The starting design was a 124-residue nanobody (VHH), modelled with all three CDR loops against its target, a Kazal-like domain-containing protein.

Target sequence: MSRAPVAEGGMCGGIAGFQCGEGLSCVMPAGACKTVADASGICRKRPQACTMDYRPVCGCDGKTYGNACSAAGQGVSVAHEGECKAS

Starting nanobody: QVQLVESGGGLVQPGGSLRLSCAASGFTFRYYDAAWFRQAPGKEREGVSWLDWLFGKTTYVDSVKDRFTISRHNANNTVYLQMNMLKPEDTAIYYCAASDSYGLKRGESEYDYWGQGTQVTVSS

Numbering runs sequentially along each chain and follows no antibody scheme. All structures and binding outcomes here were predicted by computer, and none was measured.

In CDR1, binder Y31 lay against target P29 and I42 and hydrogen-bonded through its backbone to target R44. In CDR2, binder W53 covered target V27, M28, P29 and R44, while binder L54 met target P29, A30 and V78 and shared a backbone hydrogen bond with A30. Binder F55 sat among target A30, V57, V78, H80 and E81, and binder K57 formed a salt bridge with that glutamate. In CDR3, binder D100 rested on target R44, and binder Y102 reached target V27, P47 and the helical residues A68, C69 and A72. Each candidate was made from the best design so far, called the parent, and compared with it.

The first candidate, G103D in CDR3, gave a predicted gain. The glycine had made no steady contact, whereas the aspartate lay against target N67 and A68 and hydrogen-bonded to the backbone of A68 and C69. A carboxylate suits the exposed amides at the start of a helix, which may explain the gain. Binder Y102 also acquired a hydrogen bond to the backbone of target K45, although binder L54 lost its bond to target A30. This candidate became the parent.

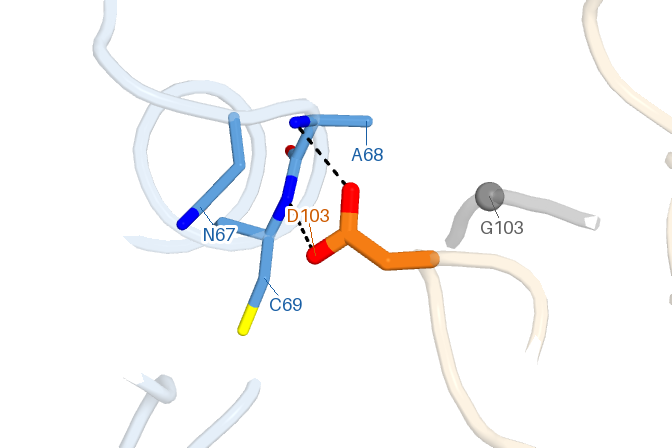
G103D beside target N67, A68 and C69, with the old side chain in gray, the new one in orange and target residues in blue. Dashes in these pictures mark polar contacts in a single prediction; the text goes by what most predictions agree on, which may be fewer bonds.

L104D and K105N, made together in CDR3, left predicted affinity about the same. The leucine had only grazed target R55, and the aspartate formed a salt bridge and a backbone hydrogen bond with it. The asparagine gave up the lysine's faint contact with target T51 and D53. Meanwhile, binder D103 lost its hold on target N67 and A68, so gains and losses may have cancelled. The parent stayed.

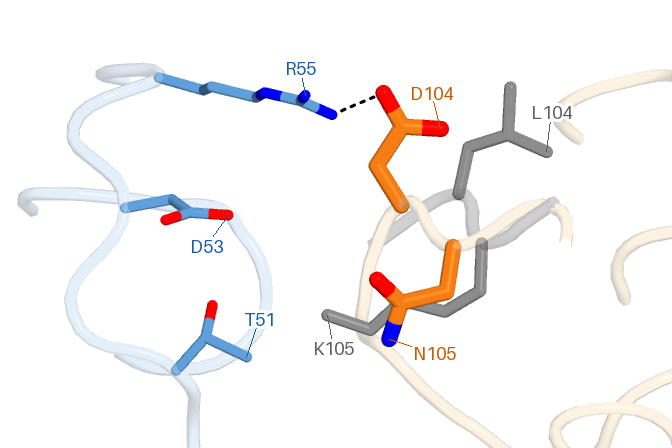
L104D and K105N with target T51, D53 and R55.

Y32T, in CDR1, was predicted to destabilize the complex. The tyrosine had leaned on target strand residues I42 and R44, and threonine made no lasting contact. Binder Y31 also slipped off target V27 and M28. The short, branched side chain probably could not span the gap that the ring had filled, and the replacement was dropped.

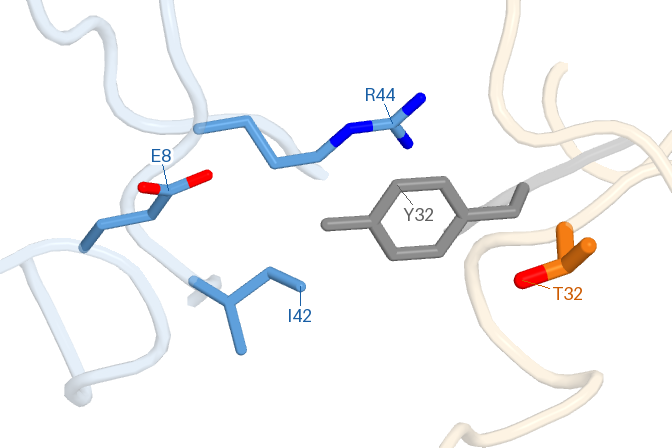
Y32T with target E8, I42 and R44.

Combining L54P in CDR2 with L104R in CDR3 raised predicted affinity. Binder L54 had touched target A30 and V78, but the proline sat on target A68 in the helix, where binder W53 now joined it. The new arginine lay along target R55 despite their like charges. Binder Y102 gained contact with target K45, and binder D103 left target N67 and A68 while reaching C50. Proline restricts the backbone and may have settled CDR2 against the helix, but neither replacement was tested alone. Both were carried into the new parent.

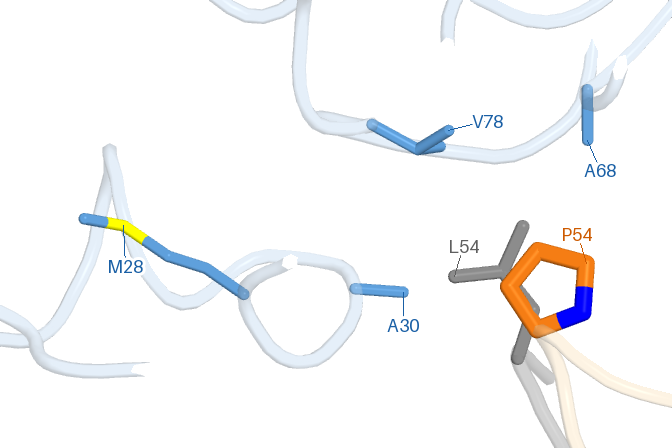
L54P with target M28, A30, A68 and V78.

Y102D, in CDR3, brought a large predicted loss. The tyrosine had nestled among target V27, R44, K45, P47, C69 and A72 and hydrogen-bonded to the K45 backbone. With aspartate, the nanobody could not be placed reliably, so no new contacts could be read. A small charged group is probably a poor match for this largely nonpolar site, where it would have to shed water. The tyrosine was retained.

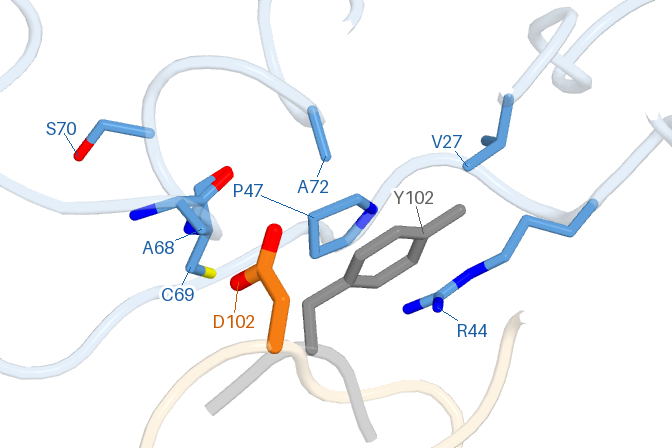
Y102D with target V27, R44, P47, A68, C69, S70 and A72.

Next door in CDR3, S101Q made no appreciable difference to predicted affinity. Serine and glutamine each just brushed target R44, and binder Y102 lost contact with target V27 at no evident cost. The longer side chain apparently found nothing more to engage, and the parent was kept.

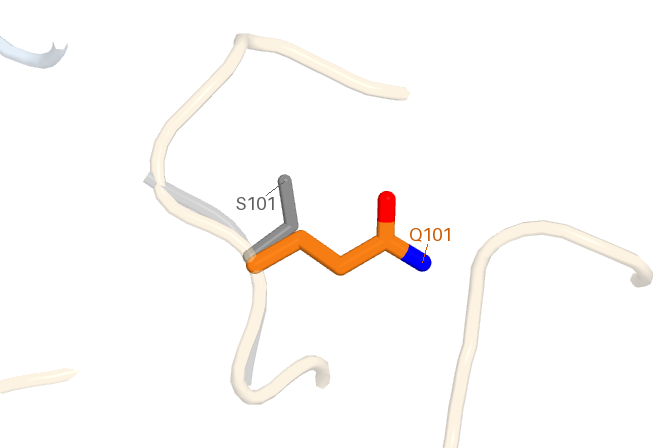
S101Q, with no target residue near enough to be drawn.

With Y102L, predicted affinity was much lower. Leucine still touched target R44, P47, C69 and A72, but it lost V27 and K45, including the hydrogen bond to the K45 backbone. Elsewhere, binder K57 lost its salt bridge with target E81 and came near the like-charged target R55. Hydrophobic character alone seemed insufficient without the ring's reach and a hydrogen-bond donor. The candidate was set aside.

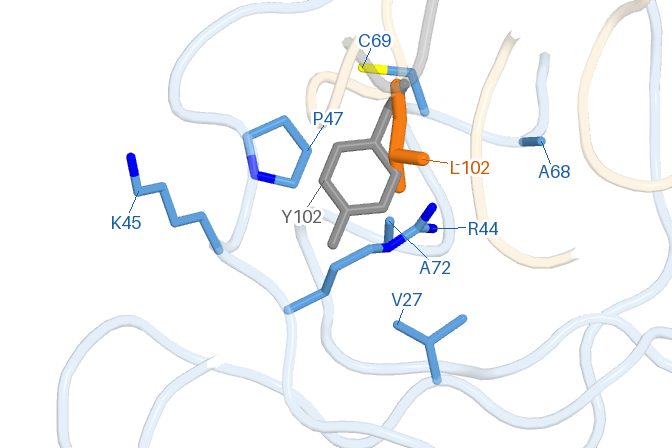
Y102L with target V27, R44, K45, P47, A68, C69 and A72.

The CDR2 pair W53M and P54F was predicted to destabilize the complex severely. Methionine kept the tryptophan's contact with target V27 but missed A68, while phenylalanine touched target A68, as proline had, and added V78. In CDR3, binder D103 lost a hydrogen bond to target T51, and binder R104 came off target R55. Removing the broad indole, freeing the backbone or both could have been responsible. Neither replacement was kept.

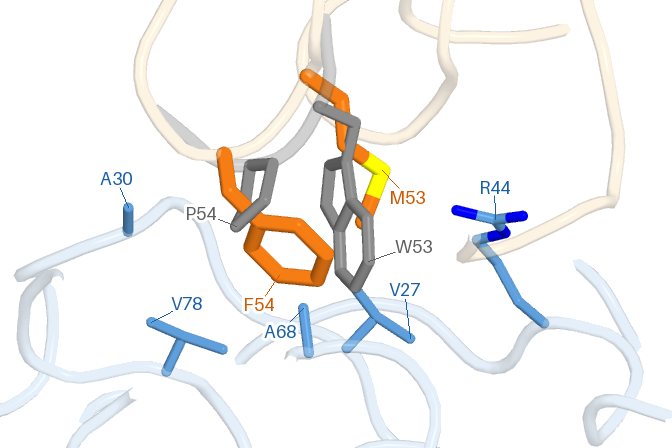
W53M and P54F with target V27, A30, R44, A68 and V78.

Y102W produced a predicted loss, though a smaller one than aspartate or leucine had caused there. Tryptophan met the same target residues as tyrosine and preserved the hydrogen bond to the backbone of target K45, so the contacts did not explain the result. The bulkier ring may simply have fitted less comfortably. The parent was unchanged.

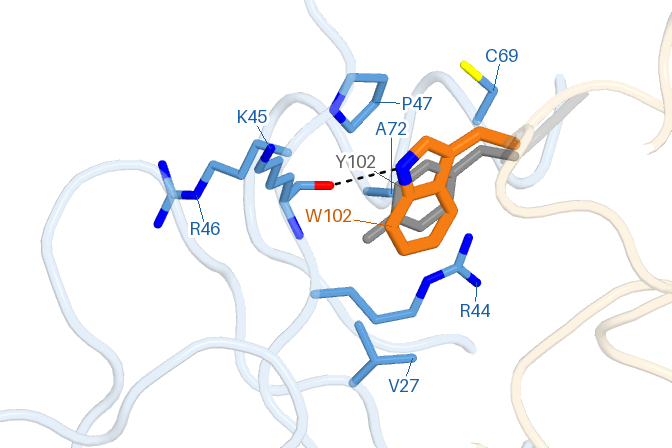
Y102W with target V27, R44, K45, R46, P47, C69 and A72.

Predicted affinity fell sharply with W53Y in CDR2. Tryptophan had bridged target V27 on a strand and A68 on the helix, whereas tyrosine reached only V27. Binder Y102 also lost some contact with target K45. Methionine had missed target A68 too, which suggested that this gap needed the full width of an indole. The tryptophan stayed.

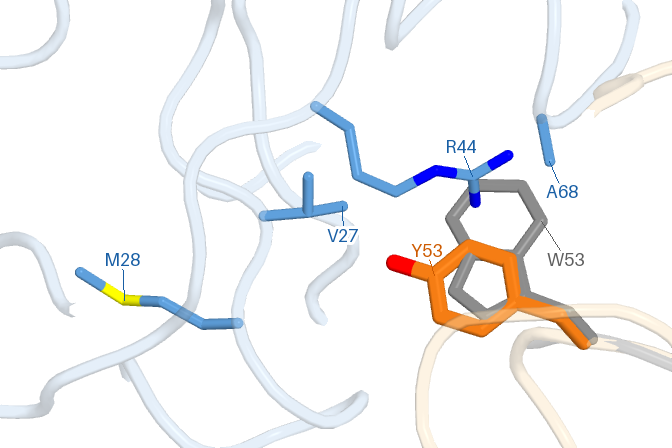
W53Y with target V27, M28, R44 and A68.

Y31K, in CDR1, led to a large predicted loss. The tyrosine had lain across target V27, P29, G41 and I42, with its backbone hydrogen-bonded to target R44. The lysine candidate yielded no trustworthy binding arrangement. A flexible, charged chain was probably a poor substitute for a flat ring on this nonpolar patch, and it was not carried forward.

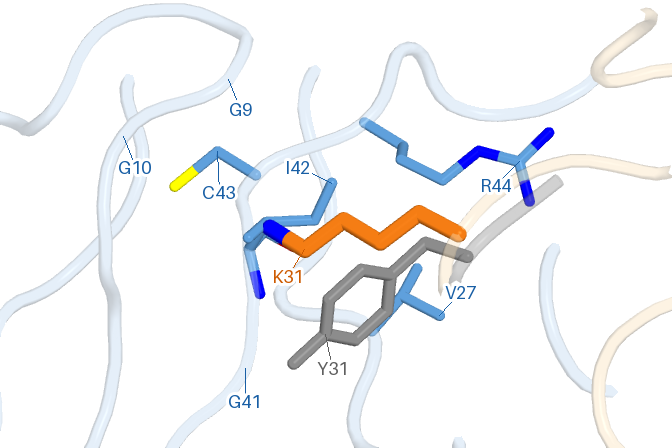
Y31K, laid onto the parent's pose, with target G9, G10, V27, G41, I42, C43 and R44.

At the same position, Y31F left predicted affinity essentially level. Phenylalanine reproduced the contacts with target V27, P29, G41 and I42, along with the backbone hydrogen bond to target R44. Taken with the lysine result, this implied that the ring mattered and the hydroxyl was dispensable. The parent kept its tyrosine.

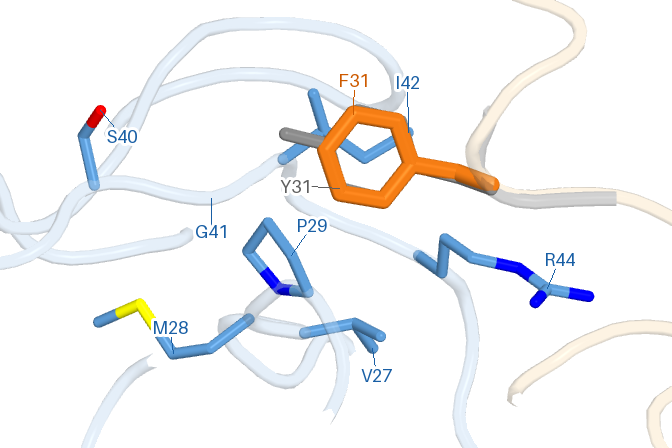
Y31F with target V27, M28, P29, S40, G41, I42 and R44.

D100Q, in CDR3, was predicted to be about neutral. Glutamine removed a negative charge from the vicinity of target E8 and kept the hydrogen bond to target R44, while binder Y102 lost touch with target V27. That bond came from the binder's backbone, which may be why the side chain could change so freely. Relieving the like-charge pairing brought no net benefit, and the parent stood.

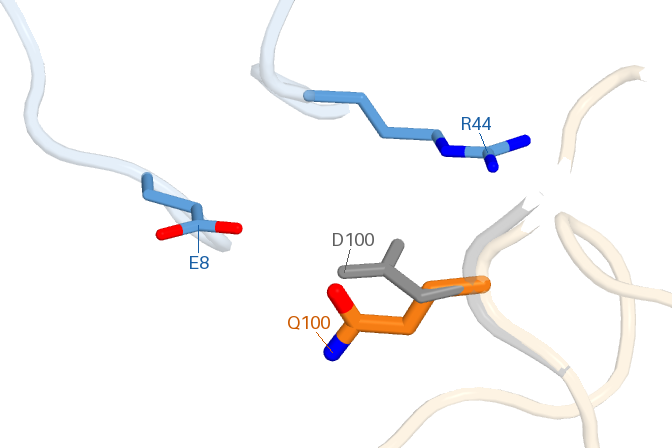
D100Q with target E8 and R44.

A candidate carrying F55R in CDR2 and Y102I in CDR3 had far lower predicted affinity. In the parent, binder F55 had covered target A30, V57, V78, H80 and E81, and binder Y102 had filled the site between target V27, P47 and the helix. No dependable pose emerged once both rings were gone. Given the other results at binder position 102, isoleucine alone might have caused this, so the arginine's effect remained unknown. Both replacements were discarded.

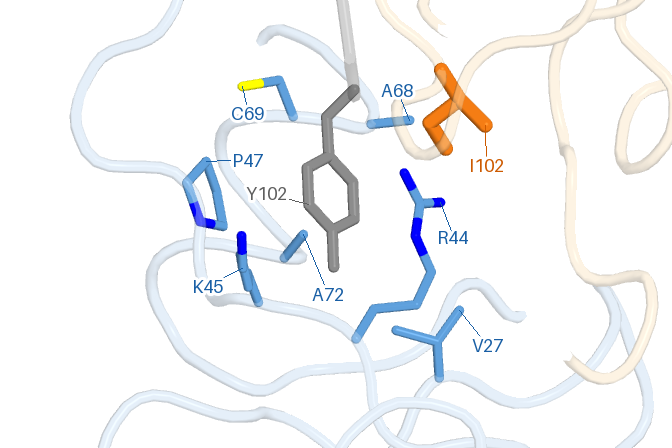
Y102I, laid onto the parent's pose, with target V27, R44, K45, P47, A68, C69 and A72.

Pairing Y32H in CDR1 with Y102T in CDR3 gave a steep predicted loss. Binder Y32 had contacted target I42 and R44, and binder Y102 had also flanked that arginine while bonding to the target K45 backbone. The candidate's placement was too uncertain to assign contacts. Threonine probably lacked the reach needed at position 102, but histidine's share of the loss could not be separated. The parent remained.

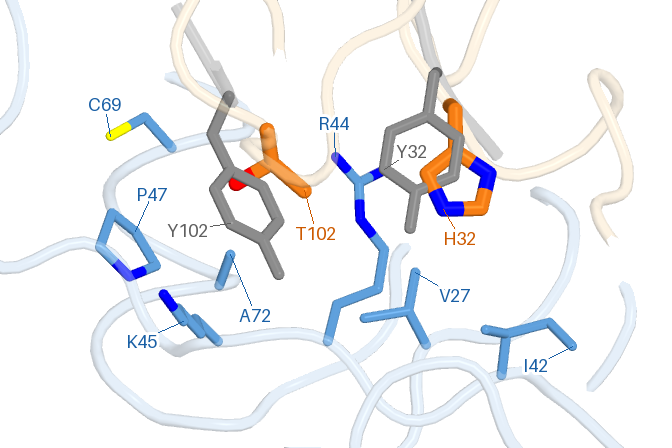
Y32H and Y102T with target V27, I42, R44, K45, P47, C69 and A72.

Y31W in CDR1 and Y102K in CDR3 were together predicted to destabilize the complex greatly. The tyrosines had occupied the patches around target P29 and P47, respectively, and without them no reliable complex was obtained. Putting a lysine charge into the site of binder Y102 was a plausible cause, which left open whether binder position 31 could accept tryptophan. Neither replacement was adopted.

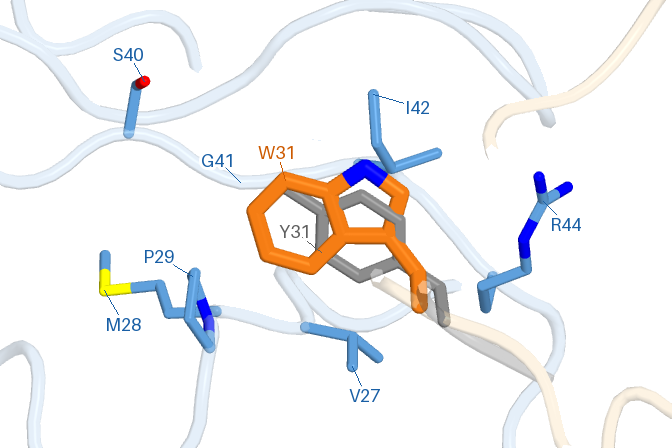
Y31W with target V27, M28, P29, S40, G41, I42 and R44.

D33N in CDR1, combined with D52F in CDR2, was predicted to stabilize the complex. Neither position made steady contact with the target before or after, so the contacts offered no explanation. Removing two negative charges beside binder Y32 and W53 might have helped the loops present those rings, but neither replacement could be credited alone. Both were kept.

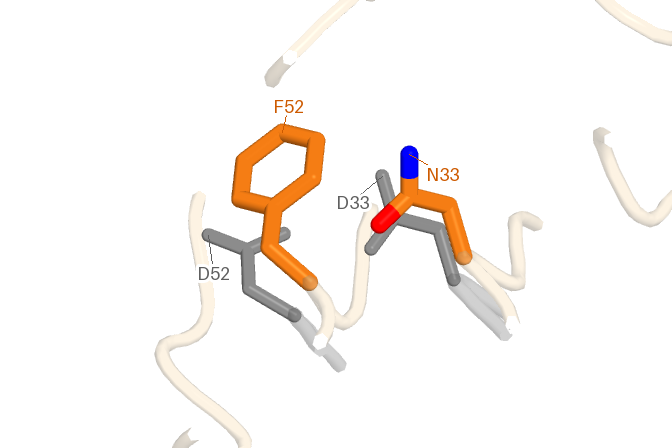
D33N and D52F, with no target residue near enough to be drawn.

That candidate was the best design overall, carrying D33N, D52F, L54P, G103D and L104R. Its predicted affinity was far higher than that of the starting nanobody, and its interface was modelled with confidence.

Final nanobody: QVQLVESGGGLVQPGGSLRLSCAASGFTFRYYNAAWFRQAPGKEREGVSWLFWPFGKTTYVDSVKDRFTISRHNANNTVYLQMNMLKPEDTAIYYCAASDSYDRKRGESEYDYWGQGTQVTVSS

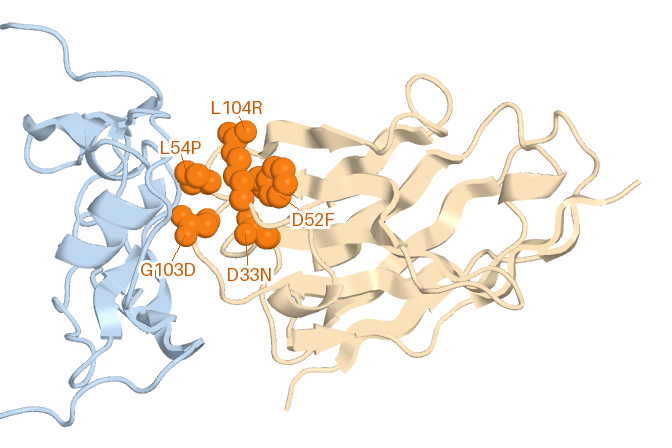
The whole final complex, with the target in pale blue, the binder in pale orange and side chains that differ from the start as orange spheres.

Against this target, the predictions favored an interface built on aromatic rings around target V27, R44 and the helix. Binder position 102 did best with tyrosine, which combined nonpolar contact with a hydrogen bond to the target K45 backbone. Binder position 53 favored tryptophan spanning target V27 and A68, position 31 accepted tyrosine or phenylalanine, and position 32 preferred tyrosine to threonine. Binder F55 near target V57 and V78, and binder K57 paired with target E81, persisted in the final interface, although neither was tested alone.

Around that core, the predictions favored aspartate at binder position 103, which ended up hydrogen-bonded to target T51. Binder P54 with R104, and N33 with F52, were supported only as pairs. Binder positions 100 and 101 tolerated glutamine without benefit. The changes to avoid were charged side chains at binder positions 31 and 102, smaller ones at 32, 53 and 102, and a larger ring at 102. Charge matching near target E8 and R55 was a poor guide to predicted affinity, and keeping the rings seated appeared to matter much more.